Student: The target is a head-tail adaptor protein from Phyllobacteriaceae: MAREPVDPGRLRTQFALQQLSAAPDAHGGFTEVWTHVAFVWGVVEATGPSEPVRAGDAEPVIARTIVLRADPRVQPAMRLIAGTERFIVGTVHDPDMTGRFLECRVETEVPA

The starting binder is an antibody Fv: VH: QITLKESGPTLVKPTQTLTLTCTFSGFSMSDDDSLVSWIRQPPGKALEWLASINPDDIKAYNPSLKSRLTVTKDTSKNQVVLTMTNMDPVDTATYYCARVDDNTFDYWGQGTLVTVSS VL: DIQMTQSPSSLSTSVGDRVTITCRASQDIADQLAWYQQKPGKAPKLLIYDADSLTSGVASRFSGSGSGTDFTFTISSLQPEDVATYFCQQTMISPATFGQGTKLEIK

In silico complex, binder last:
């Protein structure tokens, strides 16, 4: 899993962590909204060029790895925002088993 | 030479709204992707985080005070503004703005004492 | 929110003495702890981050240690200019939360 120790000095990107929740709409139903959970720090790792992970008629997505400072609120299906980049969290694991970091496999969010 | 400076009233009456402005230089929120926070310190007591705002206008508030706080920014002026409603004498404190780096506060303003009294 | 409990609340000791201040977190925060120095009438100054890493320009007599829930800040040989209030901050989970501080005085 981890090939080299995580260098905390490289975790310089600020992300906004969001989760999807239901909010009432004006018609007695619900709409999905992203709500802010936390600011977390990390880095987007290069994973090298890869094939888009989506098939069919949908827009392609780019798989990435993000290493974050540990925060137990980071979960699959949450969103990480850095500037104009939006990433959906796929998997989350501790890369060095020390409880200091999280390694996330993420995909770029397809615009609506 | 990163600097931050707080400005606003030093005396506020109970029930009034406090508005404080943080003006900073030596960095840009947009260009440097910087998070700016407001923190207060009642006399002789612990620091208390109030609110933060990032370049994308994403905001976070201390849950115990959320209904009373609003933070906004004007990136063209390098300013972040805190509004706190319904002030009470217990809100008397020194108010600081600070830059956040990796969840720590690496640069602070000098602080401004706000006294809330009749 | 994560509560931070500091001990002692005040300490009076002599120049040259070793000073030890402790901080306890209400839950496991790994090494995500910072220490600040605040002199009277001044803004806090960051001394230590990640429990044991000195900020650039900070004297080597300052040190930190610990992980999990229990953390220690040490001044190996107290100097007159070290009179201040010292406090910890957990840096793991927003919102940031701070210890109540330890006022350090010289006898």
């Amino acid at each position: 899993m981890a090939r080299e120790p995580v260098d905390p000095g490289r975790l310089r990107t600020q992300f906004a962590l969001q989760q999807l929740s239901a909010a009432p709409d004006a018609h007695g139903g619900f709409t999905e909204v992203w709500t802010h959970v936390a600011f977390v720090w990390g880095v987007v790792e290069a994973t090298g060029p890869s094939e888009p992970v989506r098939a069919g008629d949908a827009e392609p997505v780019i798989a990435r790895t993000i290493v974050l400072r540990a925060d137990p609120r980071v979960q699959p299906a949450m969103r990480l925002i850095a500037g104009t980049e939006r990433f959906i969290v796929g998997t989350v694991h501790d890369p060095d088993m020390t409880g200091r970091f999280l390694e996330c496999r993420v995909e770029t969010e397809v615009p609506a | 030479q990163i600097t931050l400076k707080e400005s606003g009233p030093t005396l506020v009456k109970p029930t009034q709204t406090l508005t404080l402005t943080c003006t900073f230089s030596g960095f840009s929120m947009s260009d440097d992707d910087s998070l700016v926070s407001w923190i207060r310190q009642p006399p002789g007591k612990a620091l208390e985080w109030l609110a933060s705002i990032n370049p994308d206008d994403i905001k976070a508030y201390n849950p115990s005070l959320k209904s009373r706080l609003t933070v906004t920014k004007d990136t063209s002026k390098n300013q972040v503004v805190l509004t706190m409603t319904n002030m009470d004498p217990v809100d008397t404190a020194t108010y600081y703005c600070a830059r956040v780096d990796d969840n720590t506060f690496d640069y602070w303003g000098q602080g401004t004492l706000v006294t809330v009294s009749s | 929110d994560i509560q931070m409990t500091q001990s002692p609340s005040s300490l009076s000791t002599s120049v040259g003495d070793r000073v030890t201040i402790t901080c306890r977190a209400s839950q496991d925060i790994a090494d995500q702890l910072a220490w600040y120095q605040q002199k009277p009438g001044k803004a806090p100054k960051l001394l230590i981050y990640d429990a044991d890493s000195l900020t650039s320009g900070v004297a080597s007599r300052f040190s930190g240690s610990g992980s999990g829930t229990d953390f220690t800040f040490t001044i190996s040989s107290l100097q007159p200019e070290d009179v201040a209030t010292y406090f910890c901050q957990q840096t793991m989970i927003s919102p940031a939360t701070f210890g109540q501080g330890t006022k350090l005085e010289i006898k």

How does it sit on the target?

Tutor: All structures and binding effects here come from evaluating computed interfaces, not from measurement. H: and L: mark the heavy and light chains, target residues have no prefix, and numbering is sequential along each chain.

The heavy chain covers the target's strands. H:L35, H:V100 and H:N103 surround W41, while H:L35, H:N54, H:I58 and H:A60 meet F39. Salt bridges join H:D101 to R12, and both H:D102 and L:D50 to R69. The light chain also lies against loop residues A70, P72, R73 and R100.

Student: What does the mutation H:N54->M do?

Tutor: It is predicted to impair binding severely. In CDR-H2, the asparagine hydrogen-bonds to Q14 and rests against F39. Methionine is longer and lacks the amide, so it may fit poorly, but the variant cannot be placed reliably. The start remains the baseline, meaning the best design so far, on which each trial builds.

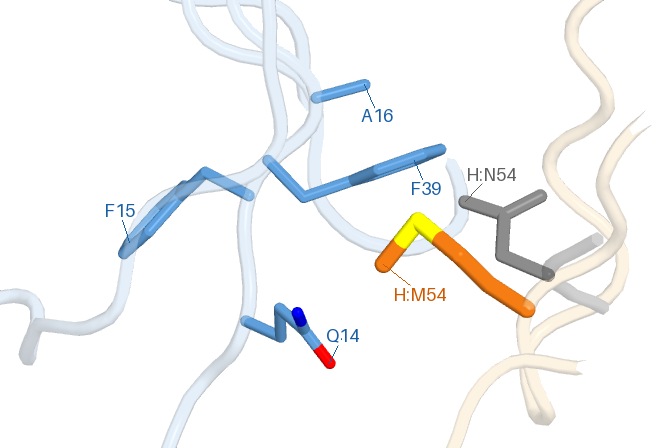
H:N54->M near Q14 and F39, with the old side chain gray, the new one orange and target residues blue. Throughout, dashed lines are the polar contacts of just the one model drawn; the discussion ignores those that don't recur across predictions.

Student: How about L:Q32->F/L:M92->K?

Tutor: The pair is computed to be unfavorable. L:Q32 only grazes R69, whereas phenylalanine lies against R69, R100 and F101. However, lysine loosens the contact L:M92 has with A70, and its charge may be unwelcome among the target's arginines. H:N103 gains a hydrogen bond to W41, but H:L35 leaves W41 and L:I93 leaves R73. Neither mutation can be blamed alone.

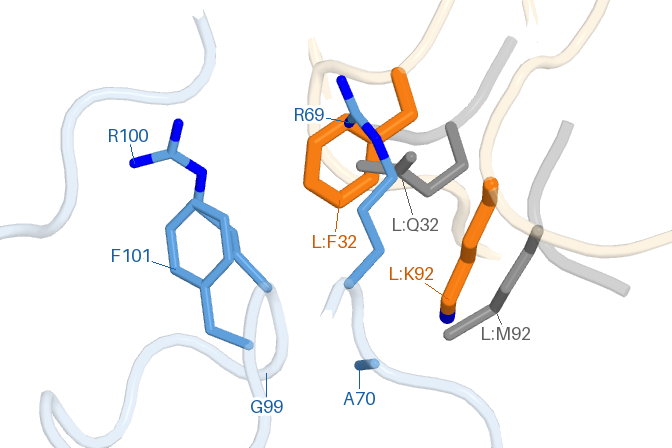
L:Q32->F/L:M92->K beside target residues R69, A70, G99, R100 and F101.

Student: What happens with H:N54->Y?

Tutor: That is computed to be strongly unfavorable. Tyrosine can form hydrogen bonds, but its ring may be too bulky for asparagine's place beside Q14 and F39. That is an inference, since the new contacts are uncertain.

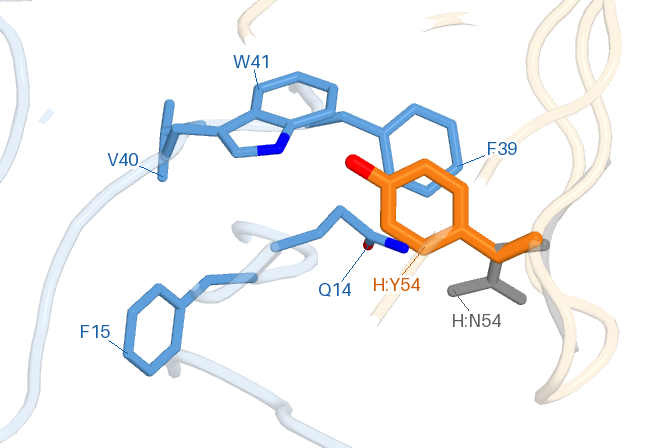
H:N54->Y laid onto the baseline pose near Q14, F39 and W41.

Student: And H:N54->L/L:D50->Y?

Tutor: Together they are predicted to impair binding greatly. Leucine removes the amide that bonds to Q14, and tyrosine removes the charge that pairs with R69. Either loss could matter, and no dependable structure emerges.

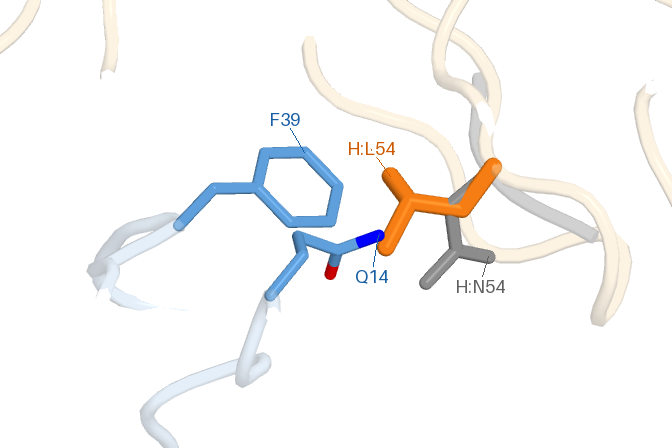
H:N54->L overlaid on the baseline pose beside Q14 and F39.

Student: What about H:N54->M/H:V100->Y?

Tutor: This trial is also computed to be very unfavorable, with no clear binding arrangement. Tyrosine might crowd W41 where the compact CDR-H3 valine fits, but the methionine fares badly by itself, so tyrosine's effect is unknown.

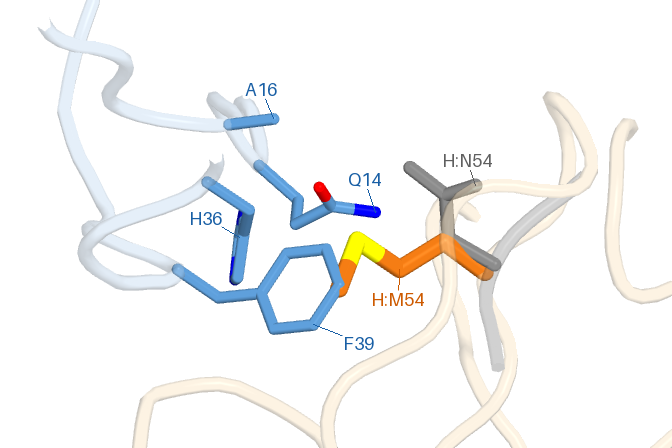
H:N54->M placed on the baseline pose among Q14, A16, H36 and F39.

Student: How does H:D56->L fare?

Tutor: It is predicted to impair binding sharply. This CDR-H2 aspartate touches G83 in a target loop and hydrogen-bonds to its backbone. The variant's placement is unresolved, but leucine's side chain cannot make that bond, suggesting that the site prefers a polar partner.

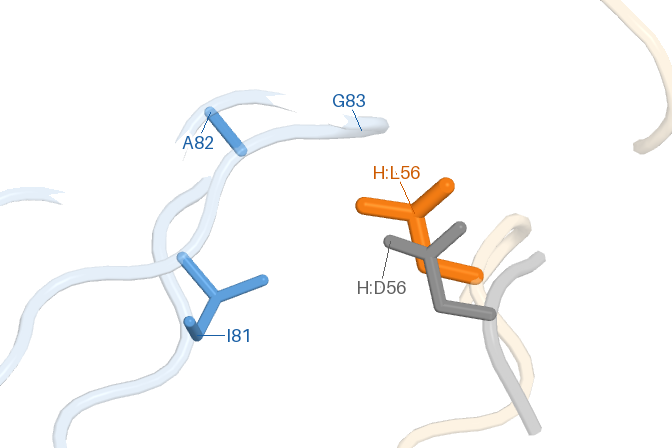
H:D56->L laid onto the baseline pose next to I81, A82 and G83.

Student: What does L:A30->S change?

Tutor: Predicted binding is essentially unchanged. In CDR-L1, alanine's contact with R100 gives way to a hydrogen bond from serine to the G99 backbone, and H:D102 gains contact with W41. The exchange seems roughly even, and the baseline stays.

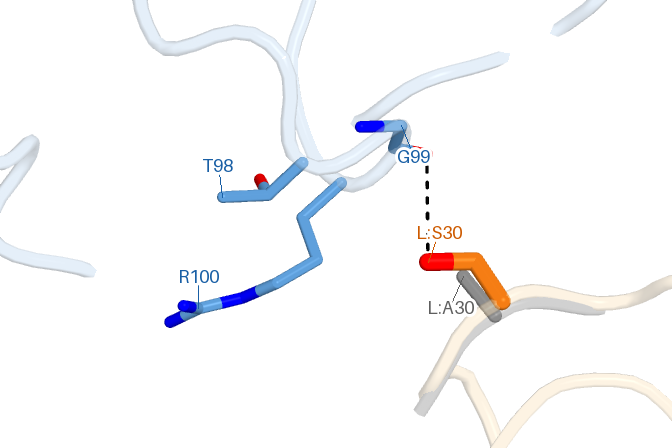
L:A30->S beside target residues T98, G99 and R100.

Student: And L:D50->E?

Tutor: It is computed to be unfavorable. The CDR-L2 aspartate forms a salt bridge with R69, and glutamate keeps the charge while adding a methylene. Reach may therefore matter as well as charge, although the modelled arrangement is too uncertain to confirm it.

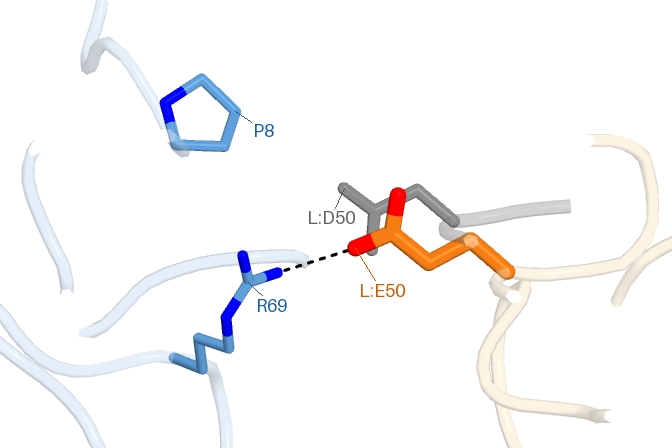
L:D50->E with target residues P8 and R69.

Student: What comes of H:D56->N/L:A30->T?

Tutor: This pair is predicted to improve binding and becomes the baseline. Asparagine keeps the hydrogen bond to the G83 backbone, though with less packing, and threonine lies against R100 as alanine does. H:D102 gains contact with W41.

Meanwhile, H:N54 loses its bond to Q14, L:M92 eases off A70, and L:I93 leaves R73. These contacts do not readily explain the gain, and neither mutation can take sole credit.

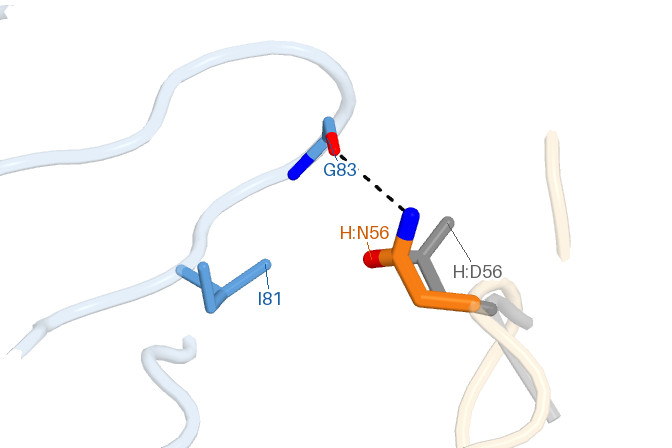
H:D56->N near target residues I81 and G83.

Student: From there, what about H:N56->S/L:D31->W?

Tutor: The combination is predicted to impair binding. The shorter serine scarcely reaches G83 and loses the backbone bond. Tryptophan still touches R100 but cannot keep the salt bridge that L:D31 makes in this baseline. Hydrogen bonds appear from H:S34 and H:N54 to Q14, and from L:Q32 to A70, apparently without compensating. Either mutation could be responsible.

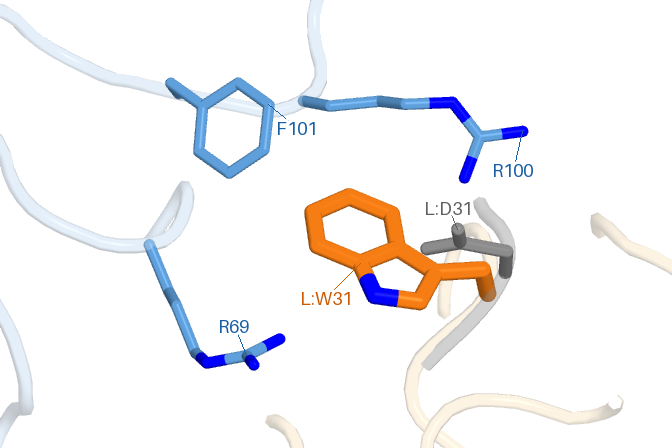
L:D31->W beside target residues R69, R100 and F101.

Student: What does L:Q32->R do?

Tutor: It is computed to be favorable and is carried forward. Glutamine only brushes R69, A70 and R100, whereas arginine settles against R69, and H:N54 regains its bond to Q14.

Neighboring positive charges normally repel, but arginines can stack their flat guanidinium groups, especially with acids nearby. H:D102 and L:D50 may offset the charge here, though that is an interpretation.

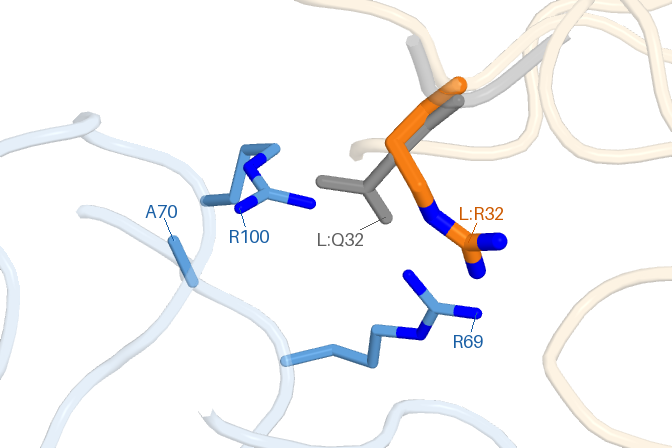
L:Q32->R with target residues R69, A70 and R100.

Student: And L:R32->H?

Tutor: Histidine is predicted to impair binding severely. It removes the close pairing of like charges, touches R69, A70 and R100, and hydrogen-bonds to the A70 backbone. L:D31 also gains packing against R100. Yet L:S94 loses its hydrogen bonds to R73. Whether that accounts for the drop is unclear, but a residue can evidently gain contacts while the design loses ground.

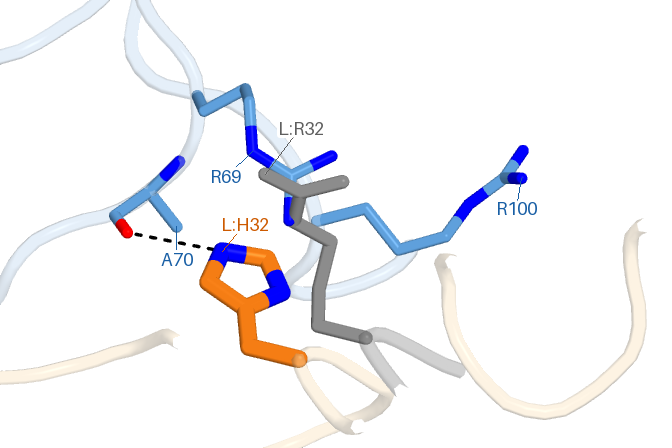
L:R32->H among target residues R69, A70 and R100.

Student: How does L:M92->Y turn out?

Tutor: It is computed to be highly unfavorable. The CDR-L3 methionine merely skims A70 and D71. Tyrosine lies against R73 and bonds to it through its own backbone, but the binder shifts. Despite some new heavy-chain contacts, H:L35 loses W41, H:N56 loses G83 and H:I58 loses H36, while L:R32 approaches the positive R73. The ring may fit only at the expense of the wider interface.

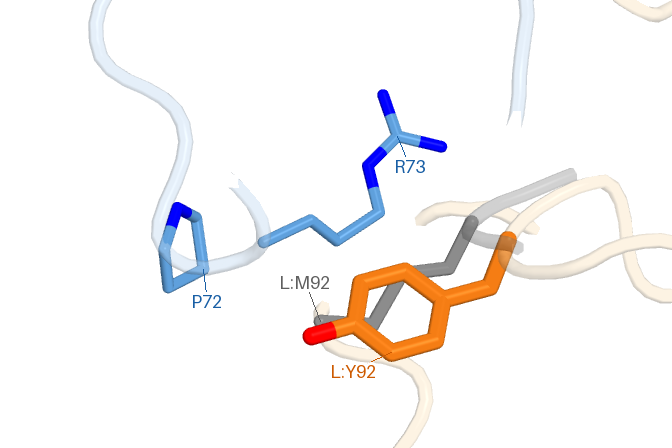
L:M92->Y near P72 and R73, with the old binder laid onto the new pose.

Student: What about H:N56->D/L:R32->K?

Tutor: These are predicted to impair binding greatly, and again the binder moves. Aspartate touches G83 without the hydrogen bond, and lysine sits by P72 and the like-charged R73 instead of R69. H:L35 trades W41 for Q14, and H:A60 trades F39 for H36. Lysine may lack the flat shape that suits R69, but the accompanying reversal at H:56 prevents a clean comparison.

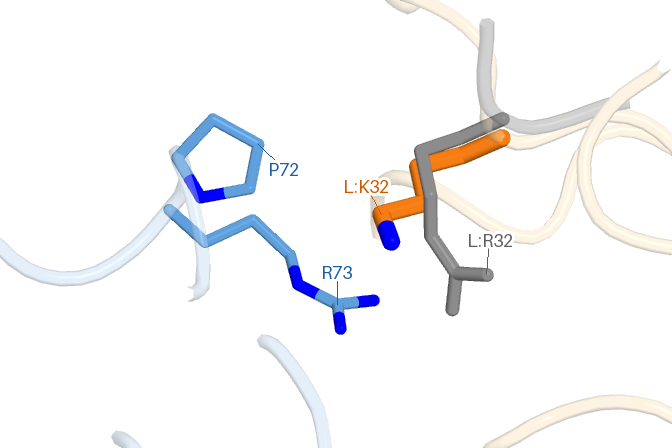
L:R32->K beside P72 and R73, with the old binder overlaid on the new pose.

Student: What is the effect of H:I58->R?

Tutor: It is computed to be strongly unfavorable. Isoleucine nestles against A16, H36 and F39 on the target's strands. A long, charged side chain probably suits this largely nonpolar patch poorly, though there is no trustworthy structure to show where it goes.

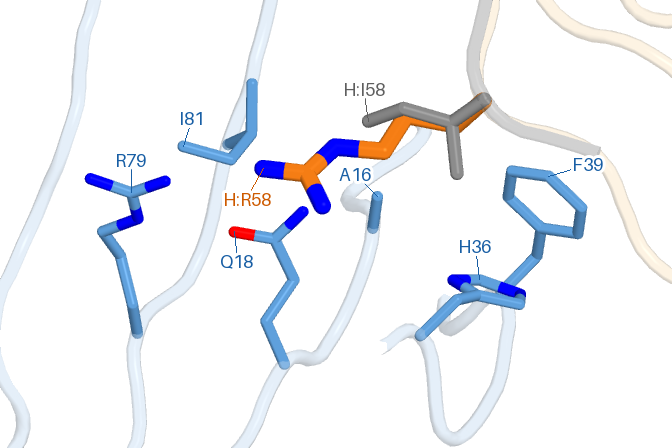
H:I58->R laid onto the baseline pose near A16, Q18, H36 and F39.

Student: And L:S94->A?

Tutor: That is computed to be about neutral, so the baseline keeps serine. Its hydrogen bonds to R73 disappear, leaving alanine in only glancing contact. Those bonds therefore seem dispensable, which makes their loss a doubtful explanation for the L:R32->H result.

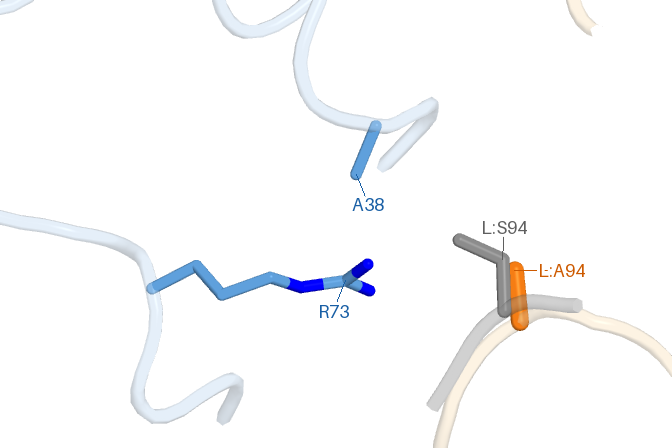
L:S94->A with target residues A38 and R73.

Student: What happens with H:D32->K?

Tutor: It is predicted to improve binding and joins the baseline. The CDR-H1 aspartate has no consistent target contact, whereas lysine reaches G83. Its neighbors H:D33 and H:S34 also gain hydrogen bonds with Q14 that involve backbone atoms. The benefit may come from seating the loop better, since lysine forms no salt bridge with the target.

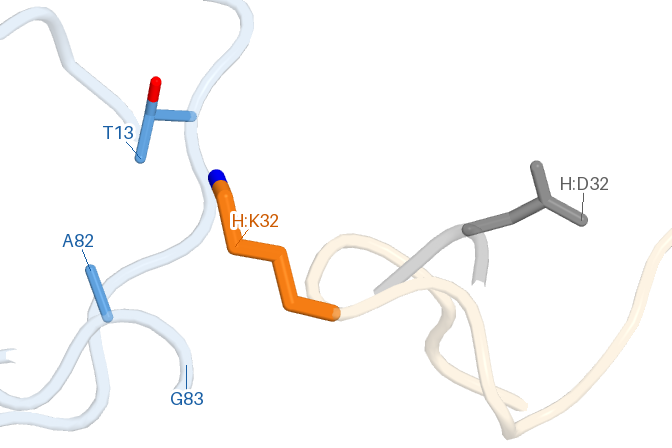
H:D32->K near T13, A82 and G83, with the old binder laid onto the new pose.

Student: Which design ranks best overall?

Tutor: The one carrying H:D32->K/H:D56->N/L:A30->T/L:Q32->R. Together these are predicted to improve binding greatly over the start, and the interface is modelled with confidence.

Its sequence is: VH: QITLKESGPTLVKPTQTLTLTCTFSGFSMSDKDSLVSWIRQPPGKALEWLASINPNDIKAYNPSLKSRLTVTKDTSKNQVVLTMTNMDPVDTATYYCARVDDNTFDYWGQGTLVTVSS VL: DIQMTQSPSSLSTSVGDRVTITCRASQDITDRLAWYQQKPGKAPKLLIYDADSLTSGVASRFSGSGSGTDFTFTISSLQPEDVATYFCQQTMISPATFGQGTKLEIK

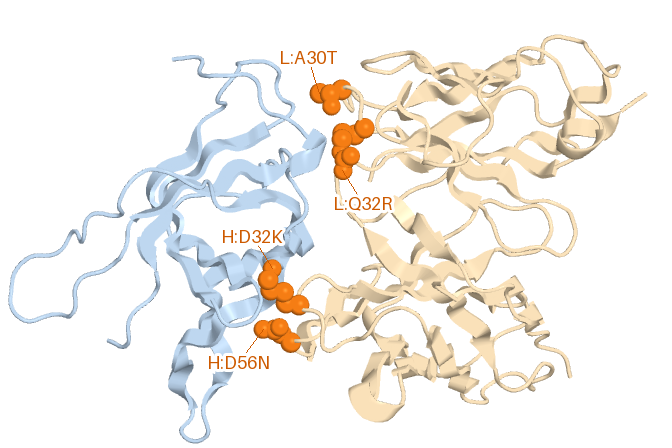
The whole final complex, with the target pale blue, the binder pale orange and side chains that differ from the start as orange spheres.

Student: So what does this target want from a binder?

Tutor: The predictions favor a nonpolar core over F39 and W41, supplied by H:L35, H:I58, H:A60 and H:V100. Around it, acids meet the target's arginines: H:D101 at R12, L:D31 at R100, and H:D102 and L:D50 at R69, with aspartate preferred to glutamate at L:50.

Near Q14 and G83, they favor a compact asparagine at H:54 and lysine at H:32. Asparagine at H:56 is supported jointly with threonine at L:30. Arginine is the best of the residues tried at L:32, despite its charge, while L:30 and L:94 tolerate swaps between alanine and serine.

They argue against larger or more hydrophobic residues at H:54, leucine at H:56, arginine at H:58, histidine at L:32 and tyrosine at L:92. They also disfavor gaining a local contact at the cost of shifting the heavy chain's fit over F39 and W41.